# Substitutions in a nanobody against an NTF2 family protein

The target was a nuclear transport factor 2 (NTF2) family protein from Aurantimicrobium.

Target sequence: MTDAGIQTLLDDYFELMHSQDMSLFDKVFHKDSNLYSSENDEIVIRPRDFYREQMEARTSPQDLGNVRRDKVLLVDQISPEVALAKVQLEMFGGVMQDYLSLLRVDGSWFVISKLYKQVGKSE

Starting nanobody, numbered sequentially rather than by an antibody scheme: EVQLVESGGGLVQPGRSLTLSCAASGFTVGSALMGWYRQAPGKQRELVAAILRTLIYYADSVKGRFTISRDNAKNSIYLQMNSLRPEDTALYYCAAELLPGQPYYWGQGTQVTVSS

Folding the sequences together gives this model.
């Protein structure tokens, strides 16, 4: 059974990714969080504030008319304050899978690390 | 079709300056995460500088010497490289992430060689 706080965080994450309602950004991403990807065998690190600016600068998947198909593939909670989520969503013509490392800080759950990969194309 | 074309590389002496240009087509640079990467022989490709709207990032090794800029009218980005050192010798690539989580687009690169 998923911790209710984790479920709320993941719902806010999916809403943020689809609508880009930026009032949700600080609720979802901790100030010290980063996104990580691997491009041509090189690490690419996107600091939280850089990602915030990128999201504010772009048209949302919702405004582009993208279909919203979000799902949680795995939640693995190892303590009251540490968890991992694997999720899938569609945006910008791609099917994305994310590994989200989650921490509970000051009574709230946050994403502290996002690893991601496009795993397919939207139909 | 998305294309990135770098220019401005060359052979220069230490302490001199070069300006690299990257002309983009198929998308608007002002809405994308744009960056300069470099790769020296036998080394991994490293991020040098990036620009997204008002945010600018520099690698520690180039801070104070390199300046990234964007000209939306020419749909181009630039890298002004001052006080060049032999360690800056590399193939310099322009890169773009048009949409989050999608693969980067890369130019073919322009060679910068800093040597006496």
């Amino acid at each position: 059974m998923t911790d209710a706080g984790i479920q709320t965080l993941l719902d806010d994450y999916f809403e943020l990714m689809h609508s880009q309602d930026m009032s949700l950004f600080d609720k979802v991403f901790h100030k010290d969080s980063n996104l990580y990807s691997s491009e041509n065998d090189e690490i690419v690190i996107r600091p939280r504030d850089f990602y915030r600016e990128q999201m504010e600068a772009r048209t949302s998947p919702q405004d582009l008319g993208n279909v919203r198909r979000d799902k949680v593939l795995l939640v693995d909670q190892i303590s009251p304050e540490v968890a991992l989520a694997k999720v899938q969503l569609e945006m910008f013509g791609g099917v994305m899978q994310d590994y989200l490392s989650l921490l509970r800080v000051d009574g709230s759950w946050f994403v502290i690390s996002k690893l991601y990969k496009q795993v397919g194309k939207s139909e | 079709e998305v294309q990135l074309v770098e220019s401005g590389g060359g052979l220069v002496q230490p302490g001199r300056s070069l300006t690299l240009s990257c002309a983009a087509s198929g998308f608007t640079v002002g809405s994308a995460l744009m960056g300069w990467y470099r790769q020296a022989p036998g080394k991994q490709r490293e991020l040098v500088a990036a620009i997204l709207r008002t945010l600018i990032y520099y690698a520690d090794s180039v801070k104070g010497r390199f300046t990234i800029s964007r000209d939306n009218a020419k749909n181009s980005i630039y890298l002004q490289m001052n006080s060049l050192r032999p360690e800056d010798t590399a193939l310099y690539y322009c890169a773009a992430e048009l949409l989050p989580g999608q693969p980067y687009y890369w130019g073919q690169g322009t060679q910068v060689t800093v040597s006496s």

All structures and binding outcomes described here were predicted by computation, and none was measured.

## L99A

L99A, in the binder's CDR3 loop, was flagged for a possible loss of predicted affinity relative to the starting design. Alanine removed most of a hydrophobic side chain, but neither version could be placed reliably on the target, so the loss could not be traced to a contact.

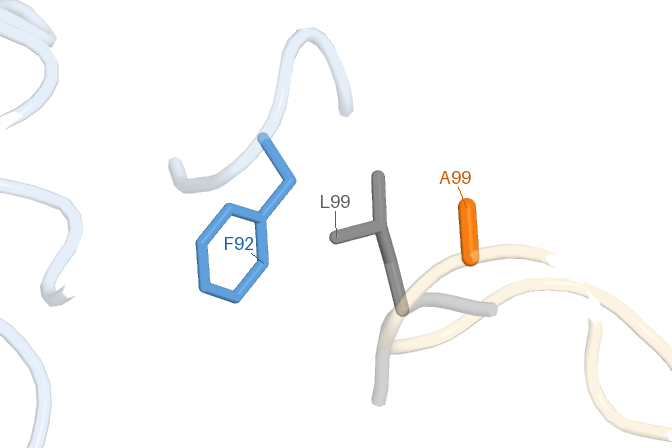
L99A beside target Phe92, with the old side chain in gray, the new one in orange and the target in blue. In every panel, a dashed line is a polar contact in that particular model; some don't hold up in repeat predictions, and the text doesn't count them.

## G101S

Once G101S was introduced into CDR3, predicted binding was neither clearly tighter nor weaker. The serine rested against target Met96, whereas the glycine version had no dependable placement. That contact brought no evident advantage, and the starting design was kept.

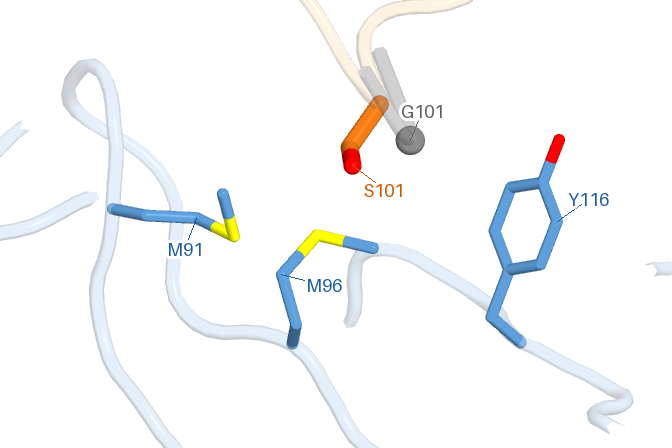
G101S with target Met91, Met96 and Tyr116.

## Q102H

The calculations placed Q102H, also in CDR3, about level with the starting design. An amide gave way to an imidazole ring, both able to form hydrogen bonds, and the binding geometry remained uncertain.

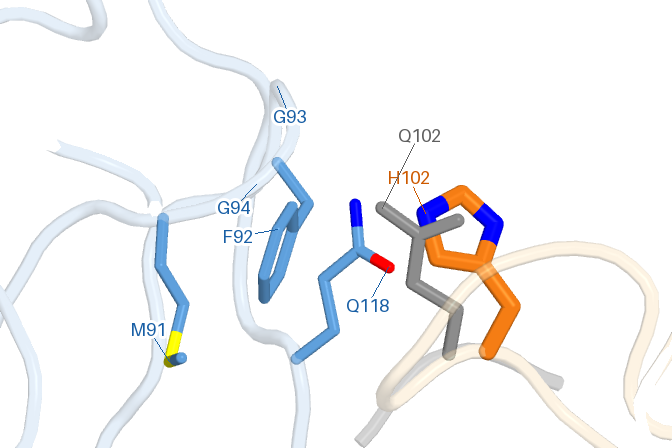
Q102H with target Met91, Phe92 and Gln118.

## L55I

L55I, in CDR2, left the binder's predicted hold much as it was. Isoleucine kept leucine's size and hydrophobicity while moving the branch point toward the backbone. Neither version gave trustworthy contacts, and the substitution was not kept.

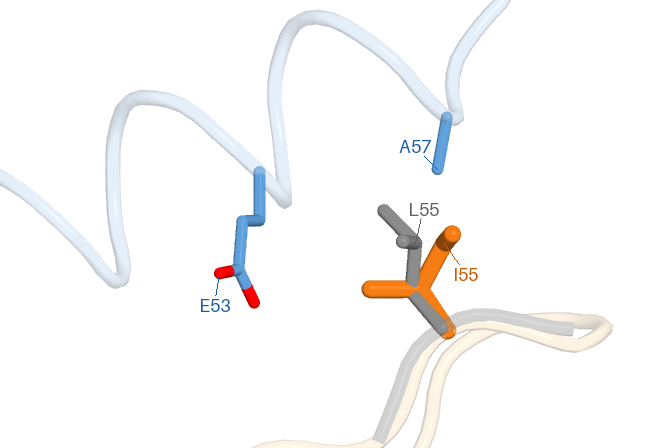
L55I near target Glu53 and Ala57, with the old binder overlaid on the new pose.

## A50W

Introducing A50W into CDR2 was predicted to lower binding relative to the starting design. An indole ring needs far more room than a methyl group, so crowding was a possible cause, though both complexes were too uncertain to show it.

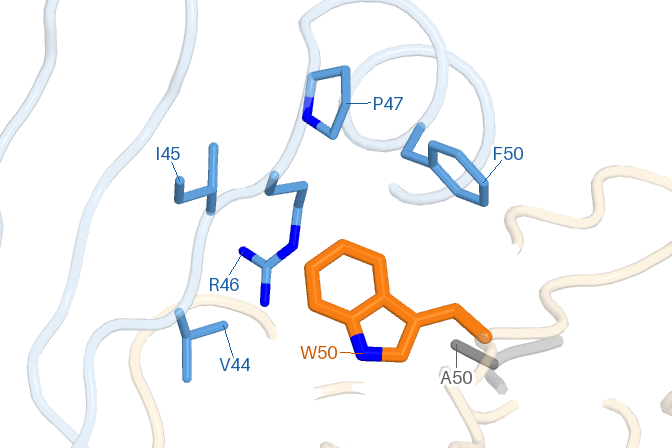
A50W with target Val44, Arg46, Pro47 and Phe50.

## L55W

Carrying L55W, the binder was essentially unchanged in predicted binding. Tryptophan lay against Phe50 and Glu53 on a target helix, while the starting leucine had no reliably assigned partners. A large ring apparently fitted here without adding much, and leucine stayed.

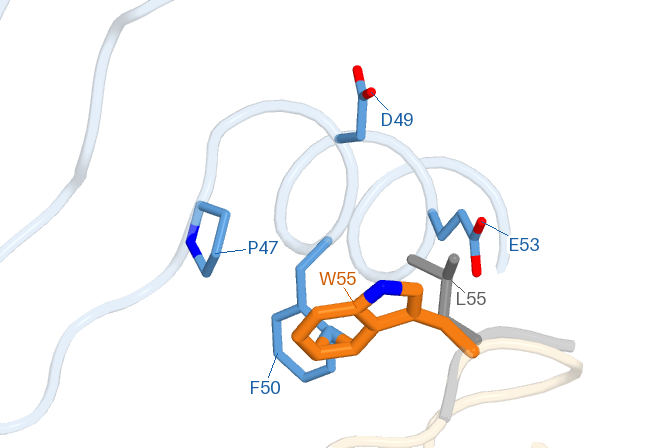
L55W with target Pro47, Asp49, Phe50 and Glu53.

## T54Y

The CDR2 substitution T54Y drew a flag for possibly lower computed affinity than the starting design. A small, branched side chain became a large aromatic one, but with no settled placement before or after, contacts offered no explanation.

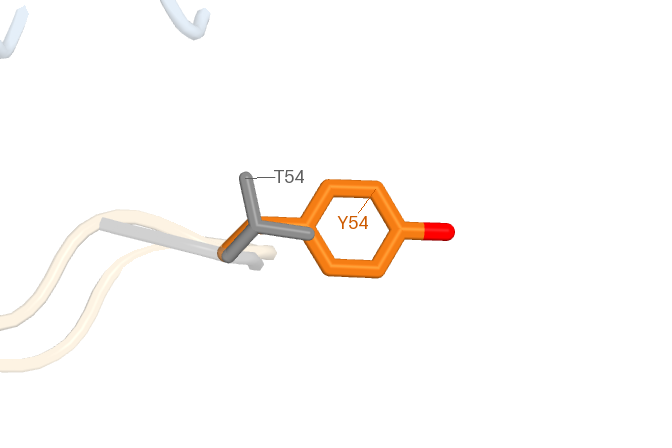
T54Y with the old binder overlaid on the new pose and no target residue near enough to draw.

## Y104G

With Y104G in CDR3, the nanobody was modelled as neither a tighter nor a weaker binder than the starting design. An entire aromatic side chain had gone, but both complexes were poorly defined, so the tie said little about what tyrosine might do in a settled interface.

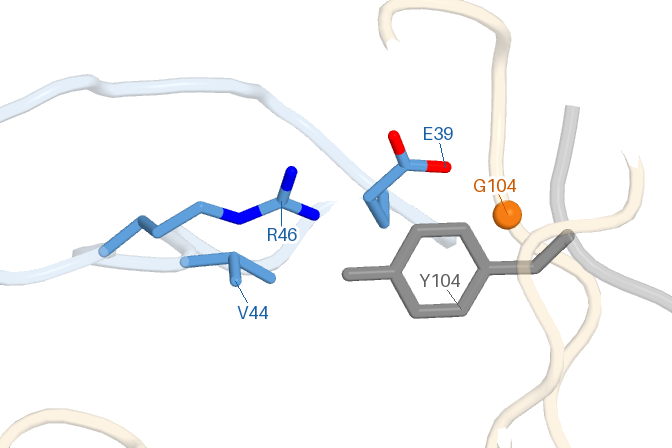
Y104G with target Glu39, Val44 and Arg46.

## L52S

Modelling put the CDR2 mutant L52S below the starting design. Serine offered less nonpolar surface to bury than leucine, which may have mattered, although neither structure was dependable enough to confirm this.

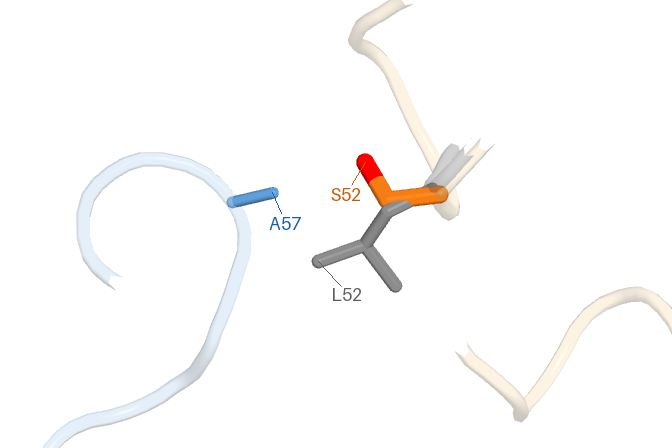
L52S near target Ala57, with the old binder superimposed on the new pose.

## Y104D

Y104D left the predicted grip on the target looser than the starting design's. Contacts were unresolved in both. Since glycine had been tolerated here, adding a carboxylate seemed a likelier cause than losing the ring alone.

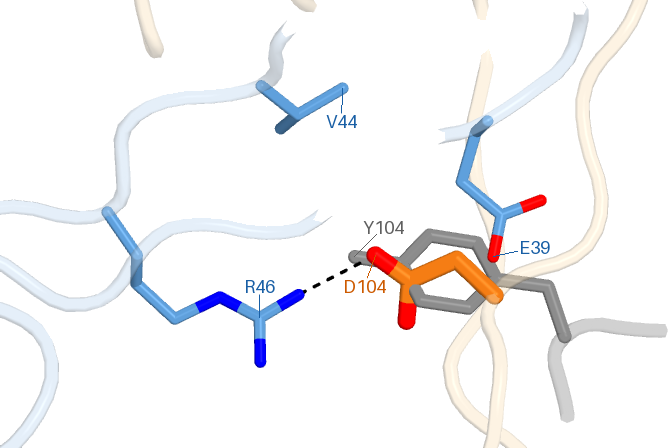
Y104D with target Glu39, Val44 and Arg46.

## T54R

Introducing T54R was predicted to leave binding roughly intact, and it was not carried forward. Flexible arginine may have been easier to accommodate than tyrosine's rigid ring, but the binder's position was still uncertain.

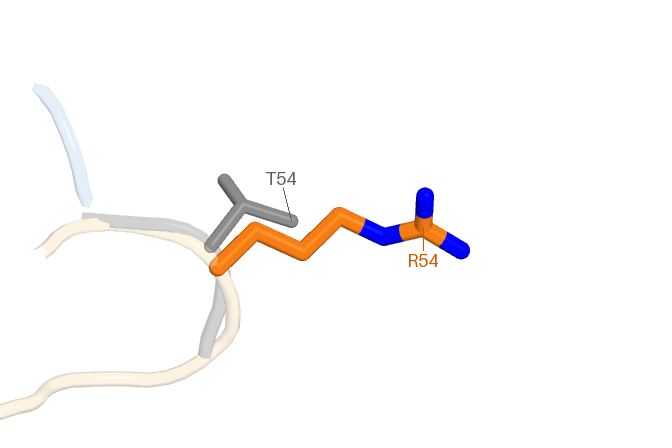
T54R with the old binder superimposed on the new pose and no target residue within drawing range.

## P103R

With P103R in CDR3, the binder was about unchanged in computed binding. Releasing proline's backbone constraint and adding a positive charge did not yield a well-defined complex. The starting sequence remained the best design so far.

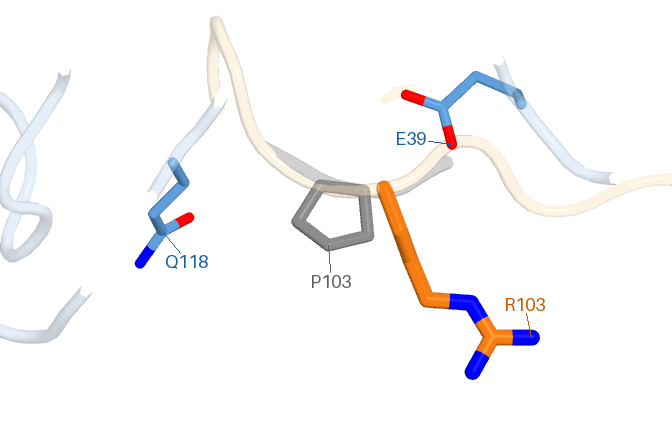
P103R with target Glu39 and Gln118.

## L99K

L99K was flagged for a possible gain in predicted affinity and became the best design so far. The binder could now be placed on the target, yet Lys99 only grazed target Phe92, too little to explain the gain. As alanine had done worse here, simply removing leucine was not enough. Lysine's length or charge may have helped indirectly.

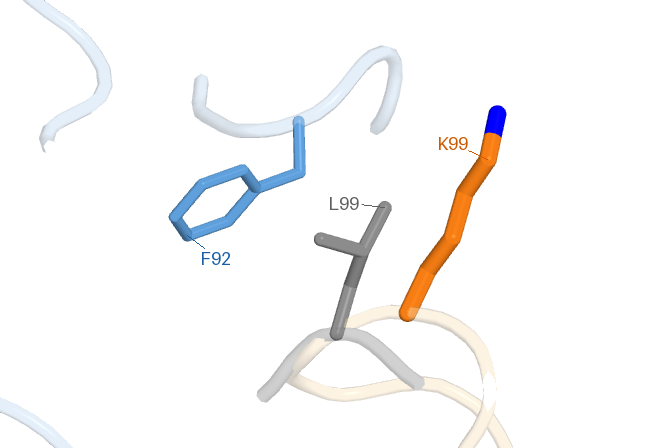
L99K beside target Phe92.

## L55M

Once L55M was added to the L99K design, the nanobody became a far tighter binder in the prediction, and both substitutions were carried forward. Binder Leu55 had lain against target Glu53, Glu56 and Ala57. Methionine kept Glu53 and Ala57 but exchanged Glu56 for Gln54.

Its unbranched, flexible chain plausibly followed the helix surface better, reaching a target residue that binder Leu33 and Glu97 also engaged. Isoleucine and tryptophan had been tried without Lys99, so they were not strict comparisons.

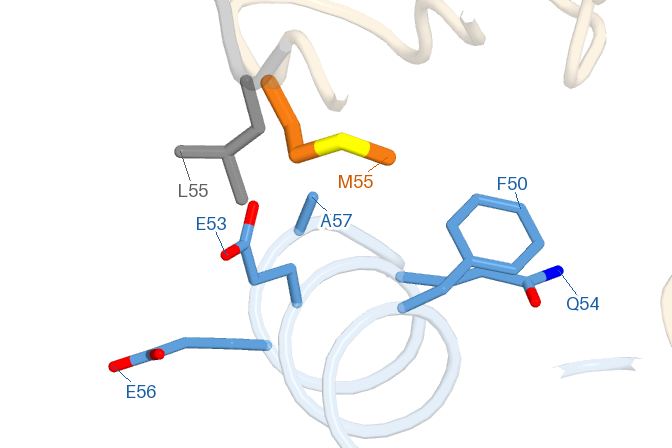
L55M with target Glu53, Gln54, Glu56 and Ala57.

## L33E

The calculations placed L33E, in CDR1, far below the best design so far, L99K+L55M. Binder Leu33 had nestled against target Phe50 and Gln54, and with glutamate the complex was no longer reliably defined. Burying a carboxylate beside a phenyl ring would strip away its water without supplying a countercharge, a likely reason for the loss.

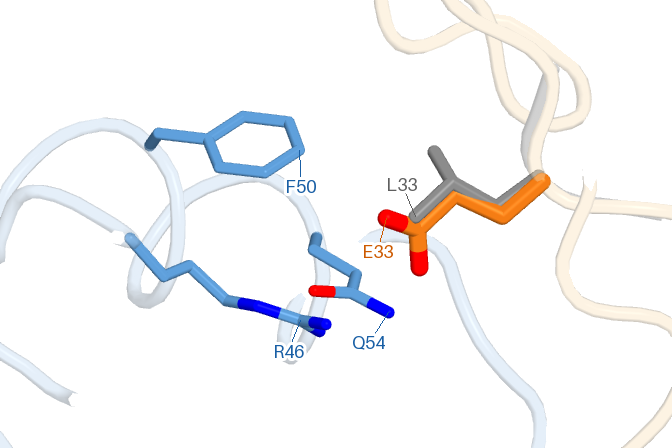
L33E overlaid on the earlier design's pose, with target Arg46, Phe50 and Gln54.

## M55Y

M55Y left the modelled hold far looser than that of the best design so far. Tyrosine still met target Glu53 and Ala57 but lost methionine's contact with Gln54, and the hydrogen bond from binder Arg53 to target Thr59 also disappeared. The stiff ring may have shifted CDR2, spreading the cost beyond one position. Methionine was retained.

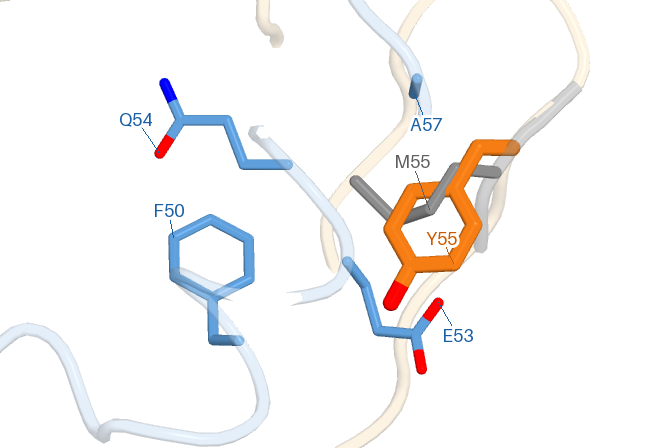
M55Y with target Phe50, Glu53, Gln54 and Ala57.

## E97L

Introducing E97L into CDR3 was predicted to lower binding sharply, so glutamate stayed. Binder Glu97 had formed a salt bridge with target Arg46 and a hydrogen bond with target Gln54. Leucine's side chain could make neither, and the mutant had no dependable placement. The carboxylate probably served as an anchor, linking the binder to a target strand and helix at once.

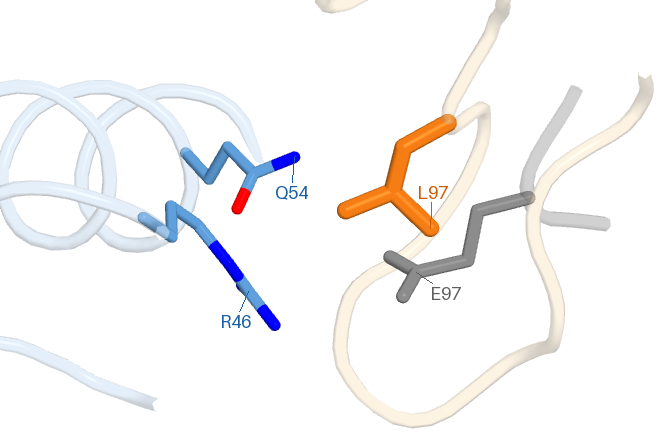
E97L with target Arg46 and Gln54.

## Y104E

Carrying Y104E, the binder was severely impaired in predicted binding relative to the best design so far. Binder Tyr104 had pressed against target Glu39 and Arg46, with a backbone hydrogen bond to the former and another hydrogen bond to the latter. Glutamate replaced these with a salt bridge to Arg46, while binder Leu52 lost contact with target Gln54.

The new charge pair apparently did not repay the lost packing and hydrogen bonds. Repulsion from target Glu39 may also have contributed, consistent with aspartate doing harm in the starting design where glycine did not.

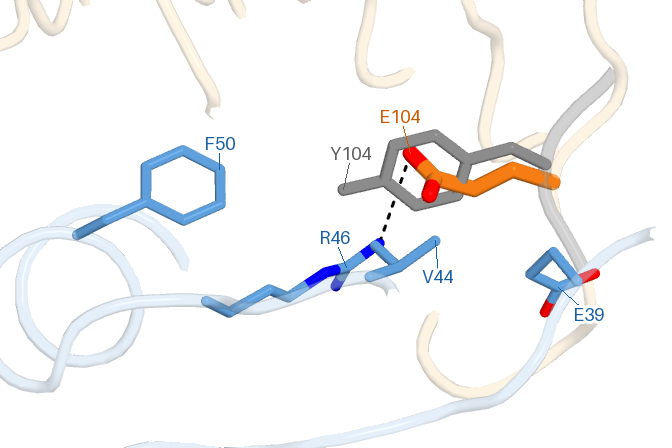
Y104E with target Glu39, Val44, Arg46 and Phe50.

## The final design: L99K+L55M

The best design overall was L99K+L55M, with far better predicted binding than the start and a confidently modelled interface.

Final sequence: EVQLVESGGGLVQPGRSLTLSCAASGFTVGSALMGWYRQAPGKQRELVAAILRTMIYYADSVKGRFTISRDNAKNSIYLQMNSLRPEDTALYYCAAELKPGQPYYWGQGTQVTVSS

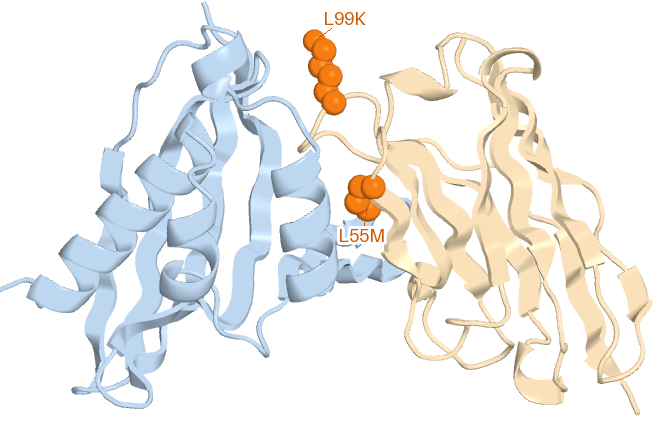
The whole final complex, with the target in pale blue, the binder in pale orange and the L99K and L55M side chains as orange spheres.

## What this target wants from a binder

The predictions favored hydrophobic cover for the target helix bearing Phe50, Glu53, Gln54 and Ala57. Binder Leu33, Leu47, Ala50 and Tyr57 gathered around target Phe50, while binder Leu52 and Met55 lay against target Gln54 and Ala57. Flexible methionine was the favored side chain at binder position 55. Just beyond the helix, binder Arg53 hydrogen-bonded to target Thr59, and binder Pro100 met target Arg58 and Phe92.

On the target's strands, the predictions favored specific polar partners: an acid at binder position 97 to pair with target Arg46, and tyrosine at 104 to combine packing with hydrogen bonds at target Glu39 and Arg46. Binder framework residues Tyr37, Gln39, Gln44 and Trp106 extended the interface over target Glu39 and Glu42 to Val44, though their importance was not tested. Lysine was favored at binder position 99 for reasons its contacts did not reveal.

The predictions argued most strongly against glutamate at binder positions 33 or 104, tyrosine in place of Met55, and leucine in place of Glu97. In the poorly defined starting complex, they also disfavored A50W, L52S, T54Y, L99A and Y104D. The value of a charge depended on its setting: glutamate paired with target Arg46 from either position 97 or position 104, but was favored only at 97.